The target was the endoribonuclease SymE from Enterobacteriaceae.

Target sequence: MTTPHSIAEFTDPEVSPAVSRQLTVSYATRHPDYQRIPALTMKGQWLEAAGFATGTAVDLKVMNGCIVITAKPTEPELTAALRQVSKLSARKQKQVQALINTIIGK

Starting minibinder sequence: DERREELLRRLSPSMREVFRRIMREAREVRERPGSRAVRVVAFRWRRRSGGRRLQEVGLIPIVRPNLSDEELDRLEEQLLEYLLEQQ

A model of the two together, with the target as the first chain:
């Protein structure tokens, strides 16, 4: 039986196996009044394996009953777009540059 | 409802799987009263970025157990919209 791997390469991203952890929400103490506020601590090599190495910028989306943390990638899509632009004629490259300057406000 | 089915159809198969895994965790009922434990699930999502390179996107949902039916309903809608934004 053949696998559909070759088709998935062009149509749908692959999701890597999930890693599950159980954590308990703790607290931190605010100094002026010793007020306890909720705190959640995550640490371990599993963070790096999940794409969250030291120094990774993250976004948090707070929802009802769920918080999603997303790693901010470098700009691979922009890099790929720039590579496609490099294949264009010099005239078209100048047109792309002019559009970029307009958007940036130059 | 019809709106959620439409949002679900707009998700890629991979994002639908992420959605279902998160909702499965959110629907879990824990036997220990007063538990404040949350489930942290880690996903890596690979997508094409205009070329031959695959972009790795890290995503970590932190899910509270024992959500009420109303809380689950709100989460489902918010999560579908969010995942559409990420794909």
């Amino acid at each position: 039986m053949t696998t559909p791997h070759s088709i998935a390469e062009f149509t749908d991203p692959e999701v890597s196996p999930a890693v599950s952890r159980q954590l308990t929400v703790s607290y931190a103490t605010r100094h002026p009044d010793y007020q306890r506020i909720p705190a959640l601590t995550m640490k371990g090599q599993w963070l790096e394996a999940a794409g969250f190495a030291t120094g990774t910028a993250v976004d948090l989306k707070v929802m009802n009953g769920c918080i999603v943390i997303t790693a901010k990638p470098t700009e691979p899509e922009l890099t790929a777009a720039l590579r496609q632009v490099s294949k264009l004629s010099a005239r078209k490259q100048k047109q792309v540059q002019a559009l970029i300057n307009t958007i940036i406000g130059k | 409802d019809e709106r959620r089915e439409e949002l679900l159809r707009r998700l890629s198969p991979s994002m639908r799987e992420v959605f279902r895994r998160i909702m499965r965790e959110a629907r879990e009922v824990r036997e220990r009263p007063g538990s404040r434990a949350v489930r942290v699930v880690a996903f890596r999502w690979r997508r094409r970025s205009g070329g031959r390179r695959l972009q790795e996107v890290g995503l970590i949902p932190i899910v509270r157990p024992n959500l009420s039916d109303e809380e689950l309903d709100r989460l489902e809608e918010q999560l579908l919209e969010y995942l559409l934004e990420q794909q």

All structures and changes in binding described here were predicted by computation, not observed in experiments.

## Mutant 1: R46P

R46, in the binder's first strand, made a backbone hydrogen bond and a salt bridge with target E14. Replacing it with proline was predicted to be neutral, and the starting design remained the baseline. Proline, lacking both an amide hydrogen and a charge, only packed against E14. Binder R48 formed a salt bridge with E14 instead, which may have compensated.

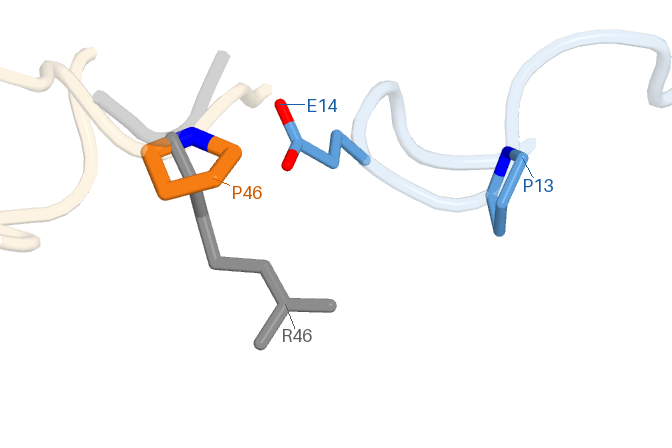
R46P beside target P13 and E14, with the old side chain gray, the new one orange and target residues blue. Throughout, dashed lines are the polar contacts of just the one model drawn; the discussion ignores those that don't recur across predictions.

## Mutant 2: V57L/I62F

In the binder's second strand, V57 grazed target T70, while I62 packed among L40, M42, I67 and I69 and paired its backbone with I67. The mutant was predicted to bind far worse. L57 reached target P73 and F62 kept the isoleucine's partners, but binder V38 lost its packing on L23, and Y82 its packing on M63. A rigid ring may have crowded the hydrophobic cluster, although neither change was tested alone.

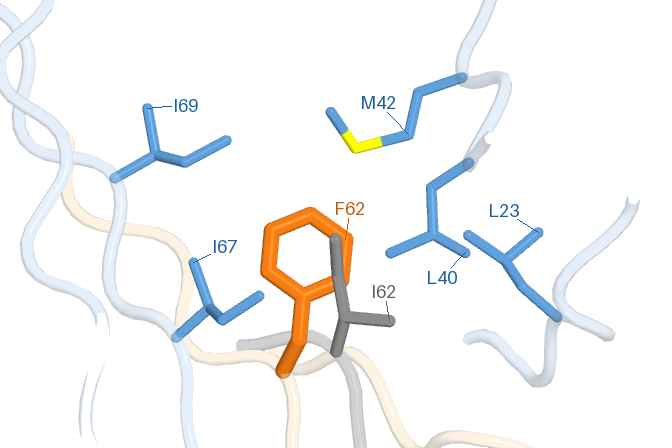
I62F among target L23, L40, M42, I67 and I69.

## Mutant 3: E71H

E71, in the binder's third helix, packed against target N64 and hydrogen-bonded to it through its own backbone. Histidine here was predicted to be deleterious. H71 made only marginal contact with N64, suggesting that the ring fitted beside this target loop less well than the flexible glutamate.

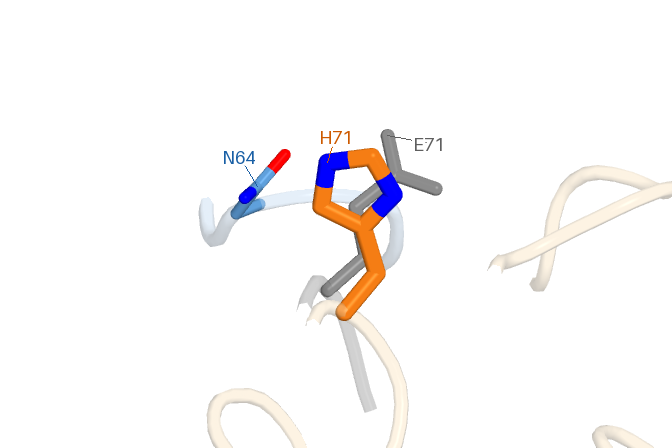
E71H next to target N64.

## Mutant 4: F43L

F43, in the binder's first strand, rested on target A18. The model predicted a neutral effect for leucine, and the baseline stood. L43 still packed on A18, so this small nonpolar contact apparently did not require an aromatic ring.

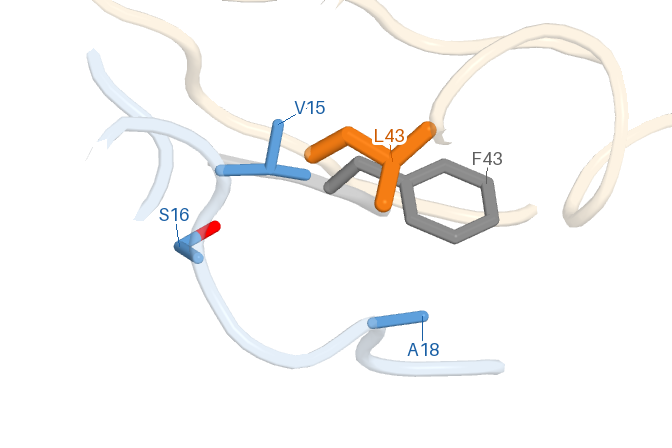
F43L near target V15, S16 and A18.

## Mutant 5: L75R/L79F

Both leucines lay in the binder's third helix and packed on target M63, with L75 also touching C66. Much worse binding was predicted, and the model could not place the mutant reliably on the target. Either a charge on this nonpolar patch or a bulkier ring beside it could have been responsible.

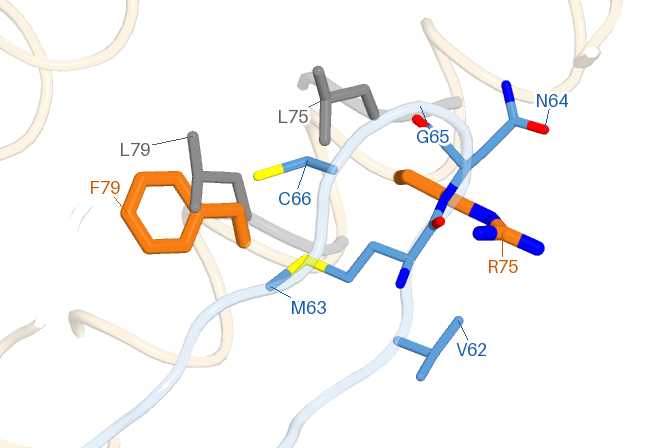
L75R/L79F, overlaid on the baseline pose, with target V62, M63, N64, G65 and C66.

## Mutant 6: L59F/I60F

In the binder's second strand, L59 packed on target V68, while I60 packed on F52 and paired its backbone with I69. Together, the changes were predicted to be strongly deleterious. No dependable complex emerged, perhaps because the added bulk kept the binder and target strands from pairing closely.

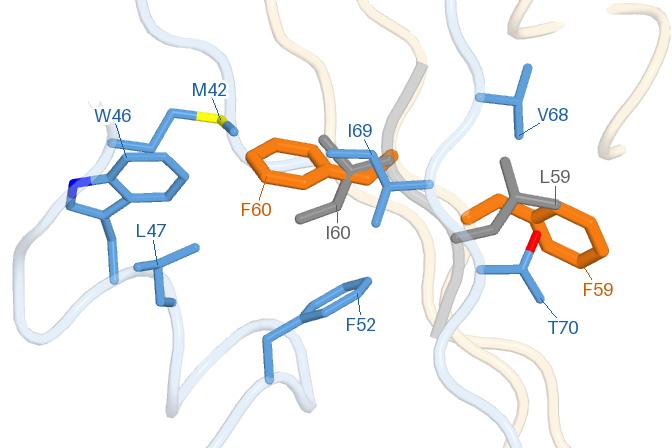
L59F/I60F with target M42, W46, L47, F52, V68, I69 and T70.

## Mutant 7: W45Y

W45, in the binder's first strand, only brushed target E14 and V15. The tyrosine mutant was predicted to bind better and became the baseline. Y45 made equally little contact, but the binder's second helix gained packing, with S14 against target E14, and E17 and R21 against V15. Binder V40 meanwhile lost contact with W46. The smaller ring may have let the helix settle against the target loop, although the E17 contact had also appeared in neutral mutants.

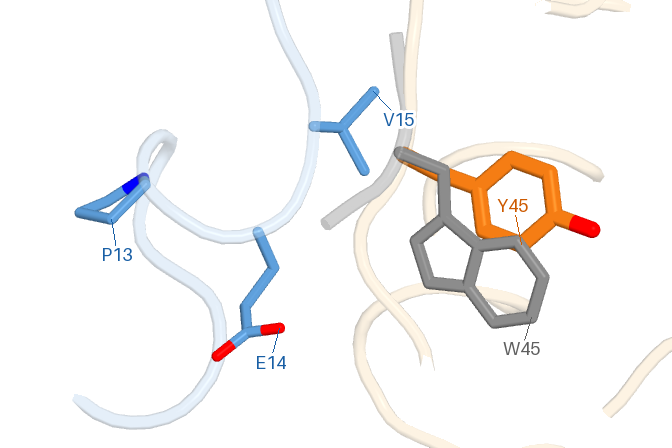
W45Y beside target P13, E14 and V15.

## Mutant 8: V38L/E71Q

V38, in the binder's first strand, paired with target L23 and packed on its side chain, while binder E71 now scarcely reached N64. This combination was predicted to bind worse. L38 extended to target V25 and L40, and Q71 stayed peripheral. However, binder L59 lost packing on T70, I62 lost packing on I69, and Q78 lost its hydrogen bond to the N64 backbone. Local gains may thus have come at the expense of the wider fit, with neither change singled out.

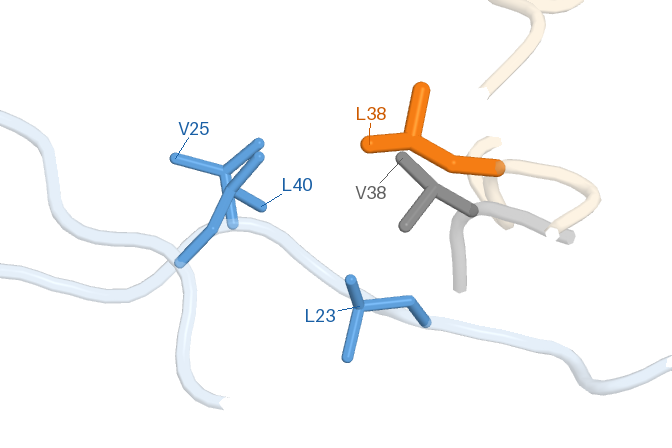
V38L with target L23, V25 and L40.

## Mutant 9: E17R

E17, in the binder's second helix, packed on target V15. Reversing its charge was predicted to be deleterious. R17 hardly touched V15, and binder R21 lost both its V15 packing and its hydrogen bond to the target S16 backbone, though binder V18 and Y45 gained contact with V15. Repulsion between R17 and R21, a helical turn apart, was a plausible cause.

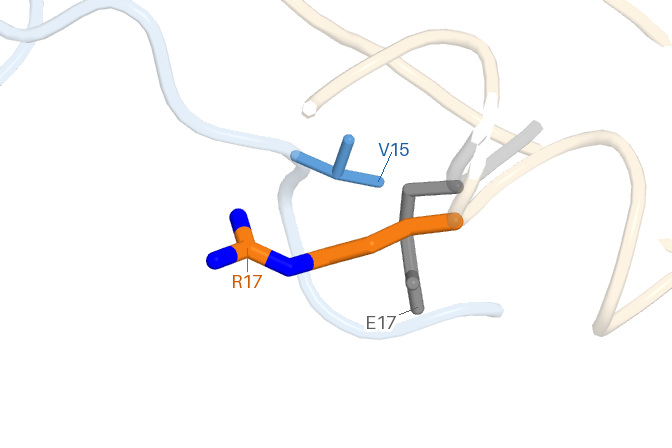
E17R near target V15.

## Mutant 10: R39Q

R39, in the binder's first strand, lay loosely against target S20, R21 and Q22. Glutamine was predicted to be neutral and was not retained. Q39 hydrogen-bonded to the backbone of target R21, but such a bond may gain little when it merely replaces one to water.

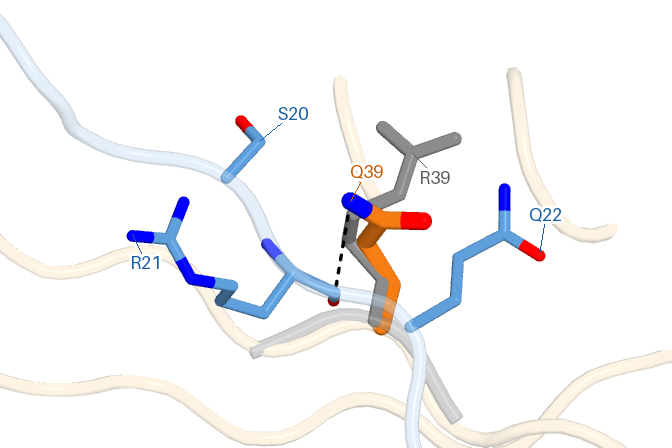
R39Q alongside target S20, R21 and Q22.

## Mutant 11: R44Y/I60R

Binder R44 paired its backbone with target S16, packed on S16 and A50, and hydrogen-bonded to the A49 backbone. Binder I60 packed on F52 and paired with I69. The prediction was for far worse binding, with no trustworthy placement of the binder. Tyrosine might not have reproduced the arginine's reach to A49, and R60 would have brought a charge to a hydrophobic site. Their effects could not be separated.

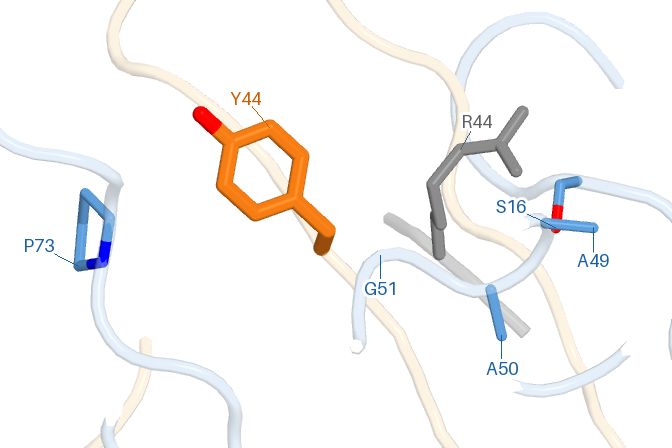
R44Y, superimposed on the baseline pose, with target S16, A49, A50, G51 and P73.

## Mutant 12: R39S/E71I

Binder R39 sat near target S20, R21 and Q22, and binder E71 near N64, both with little contact. The pair of changes was predicted to be highly deleterious, leaving the binding arrangement uncertain. Such faint contacts did not explain the result. Serine favors strands only weakly and isoleucine is less suited to helices than glutamate, so the binder's own fold may have suffered.

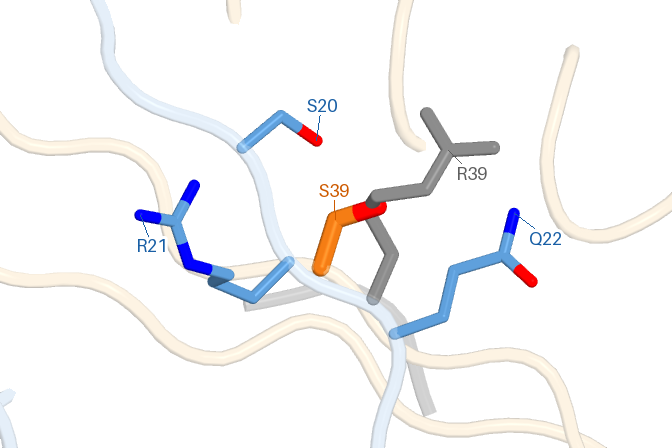
R39S, laid over the baseline pose, with target S20, R21 and Q22.

## Mutant 13: A42I

A42, in the binder's first strand, paired with the backbone of target V19 and packed on W46. With isoleucine, the binder was predicted to bind worse. I42 kept these contacts and added packing on V19, but binder E17 lost contact with V15, and L59 with T70. The branched side chain probably needed more room than the site offered, shifting other parts of the interface.

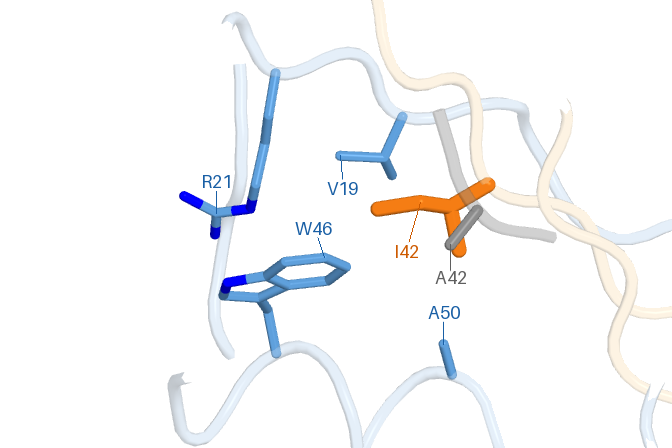
A42I among target V19, R21, W46 and A50.

## Mutant 14: V63Y/R64Q

V63, in the binder's second strand, skimmed target G65 and C66, while R64 in the following loop packed on G65 and shared a backbone hydrogen bond with it. These changes were predicted to be deleterious. Y63 packed on C66 and Q64 preserved the G65 contacts, while binder V40 lost its packing on target R21. The contacts offered no clear explanation.

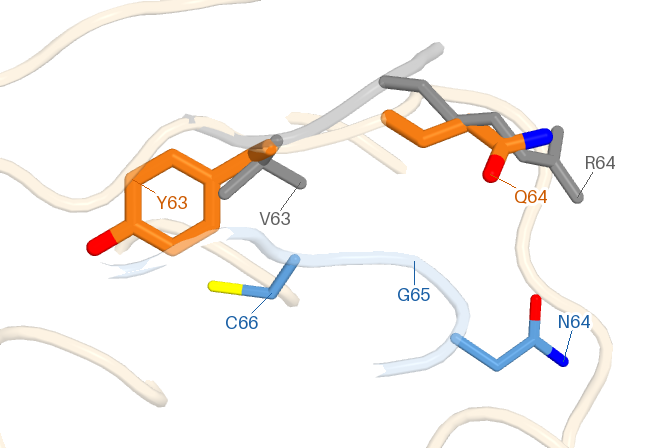
V63Y/R64Q beside target N64, G65 and C66.

## Mutant 15: V29A/A37R

V29, in the binder's second helix, had no consistent target contact, and A37, in the loop before the first strand, lightly touched target Q22, L23 and T24. The predicted effect was neutral, so neither change was kept. A29 stayed off the interface and R37 packed on Q22 and L23, while binder L59 lost contact with T70. Any gain from the longer side chain may have been small, or offset by the change at position 29.

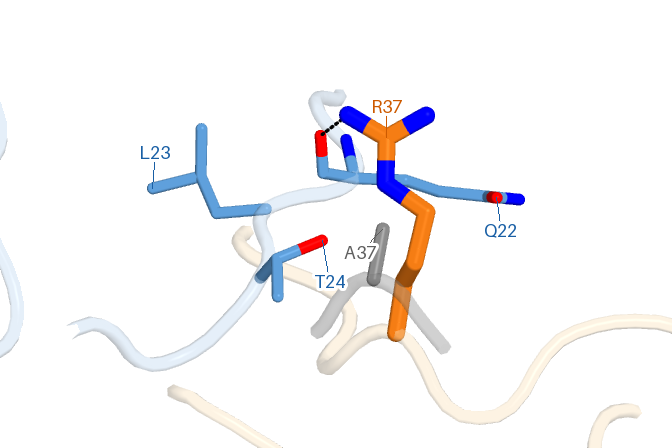
A37R with target Q22, L23 and T24.

## Mutant 16: V40I/I60Y

Binder V40 paired with target R21 and packed on R21 and L23, while binder I60 paired with I69 and packed on F52. This mutant was predicted to bind much worse and could not be docked with confidence. Every replacement of I60 had ended this way, pointing to a need for a compact aliphatic residue, though each had been accompanied by another change.

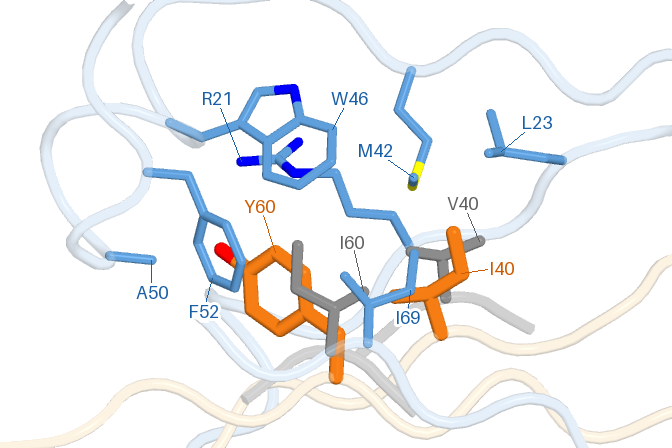
V40I/I60Y with target R21, L23, M42, W46, A50, F52 and I69.

## Mutant 17: A37R/L59M

Binder A37 made glancing contact with target Q22, L23 and T24, and binder L59 packed on V68 and T70. The combination was predicted to be beneficial and became the baseline, with W45Y retained. R37 packed on Q22 and hydrogen-bonded to both its side chain and its backbone, while M59 packed on V68 alone. Binder V18, V40 and L67 gained packing on target V15, W46 and G65, respectively. Arginine's hydrogen bonds and methionine's flexibility may both have helped. Since A37R had been neutral alongside V29A, it could not be given sole credit.

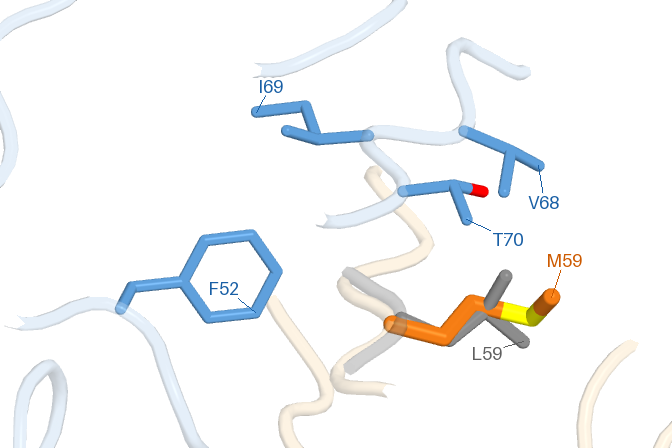
L59M near target F52, V68, I69 and T70.

## Mutant 18: V40W/Q55W

Binder V40 paired with target R21 and now packed on R21, L23 and W46, while Q55, in the binder's second strand, rested on P73. Introducing the tryptophans was predicted to be deleterious. W40 kept the valine's contacts and added V19, but W55 made no lasting contact, and binder I62 lost its packing on I69. Crowding at position 40 or loss of the P73 contact may have outweighed new polar contacts with target E14 and S20.

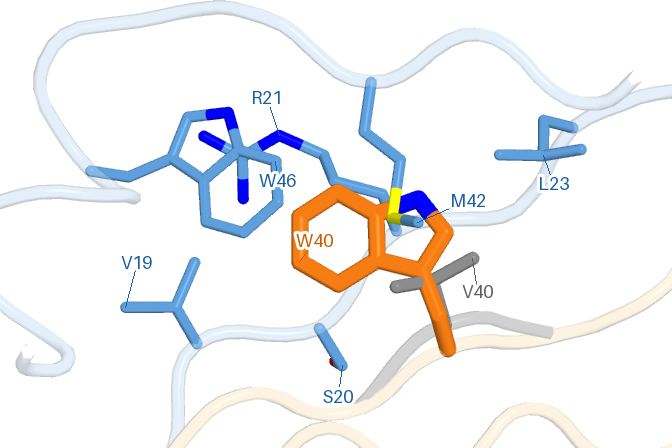
V40W among target V19, S20, R21, L23, M42 and W46.

## Mutant 19: R64K

Binder R64 packed on target G65 and made a backbone hydrogen bond with it. Lysine was predicted to be neutral, leaving the baseline unchanged. K64 kept both interactions, as had glutamine in mutant 14, suggesting that they depended little on the tip of the side chain.

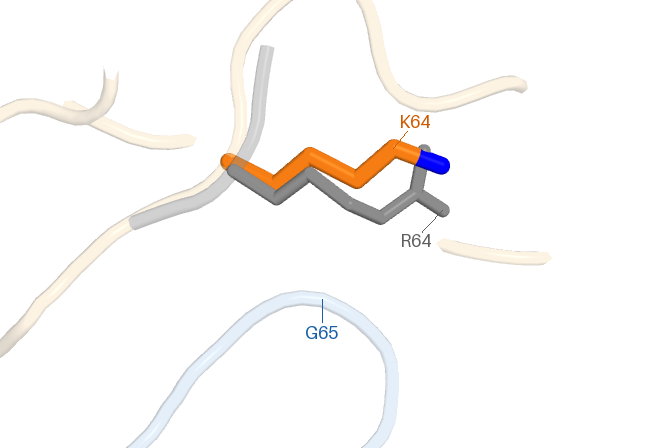
R64K next to target G65.

## What the target favors

The best design was mutant 17, carrying A37R/W45Y/L59M, which was predicted to bind far better than the starting design.

Final sequence: DERREELLRRLSPSMREVFRRIMREAREVRERPGSRRVRVVAFRYRRRSGGRRLQEVGMIPIVRPNLSDEELDRLEEQLLEYLLEQQ

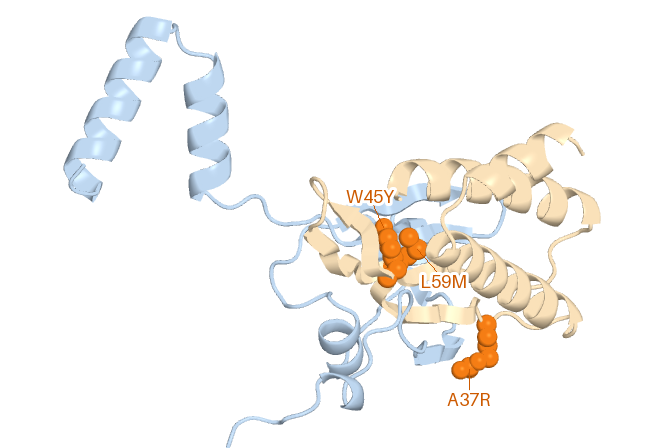
The final complex, with the target pale blue, the binder pale orange and the changed side chains as orange spheres.

The predictions favored an interface built on backbone pairing. Binder V38, V40, A42, R44 and R46 ran along target L23, R21, V19, S16 and E14, while G58, I60, I62 and R64 ran along A71, I69, I67 and G65. Compact nonpolar side chains suited the core: valine at 38 and 40, alanine at 42 against target W46, isoleucine at 60 against F52, and isoleucine at 62 among L40, M42, I67 and I69. Binder L75, L79 and Y82 covered the nonpolar surface around target M63.

At the edges, the preferred design had arginine at 37 to hydrogen-bond with target Q22, methionine at 59 over V68, tyrosine rather than tryptophan at 45, and glutamate at 17 and 71. Positions 39, 43, 46 and 64 each tolerated a single change. The predictions argued against adding bulk to the core, placing charge on hydrophobic patches, or putting arginine at 17, although much of the evidence came from paired changes. More contact at one residue was often accompanied by losses elsewhere and by worse predicted binding.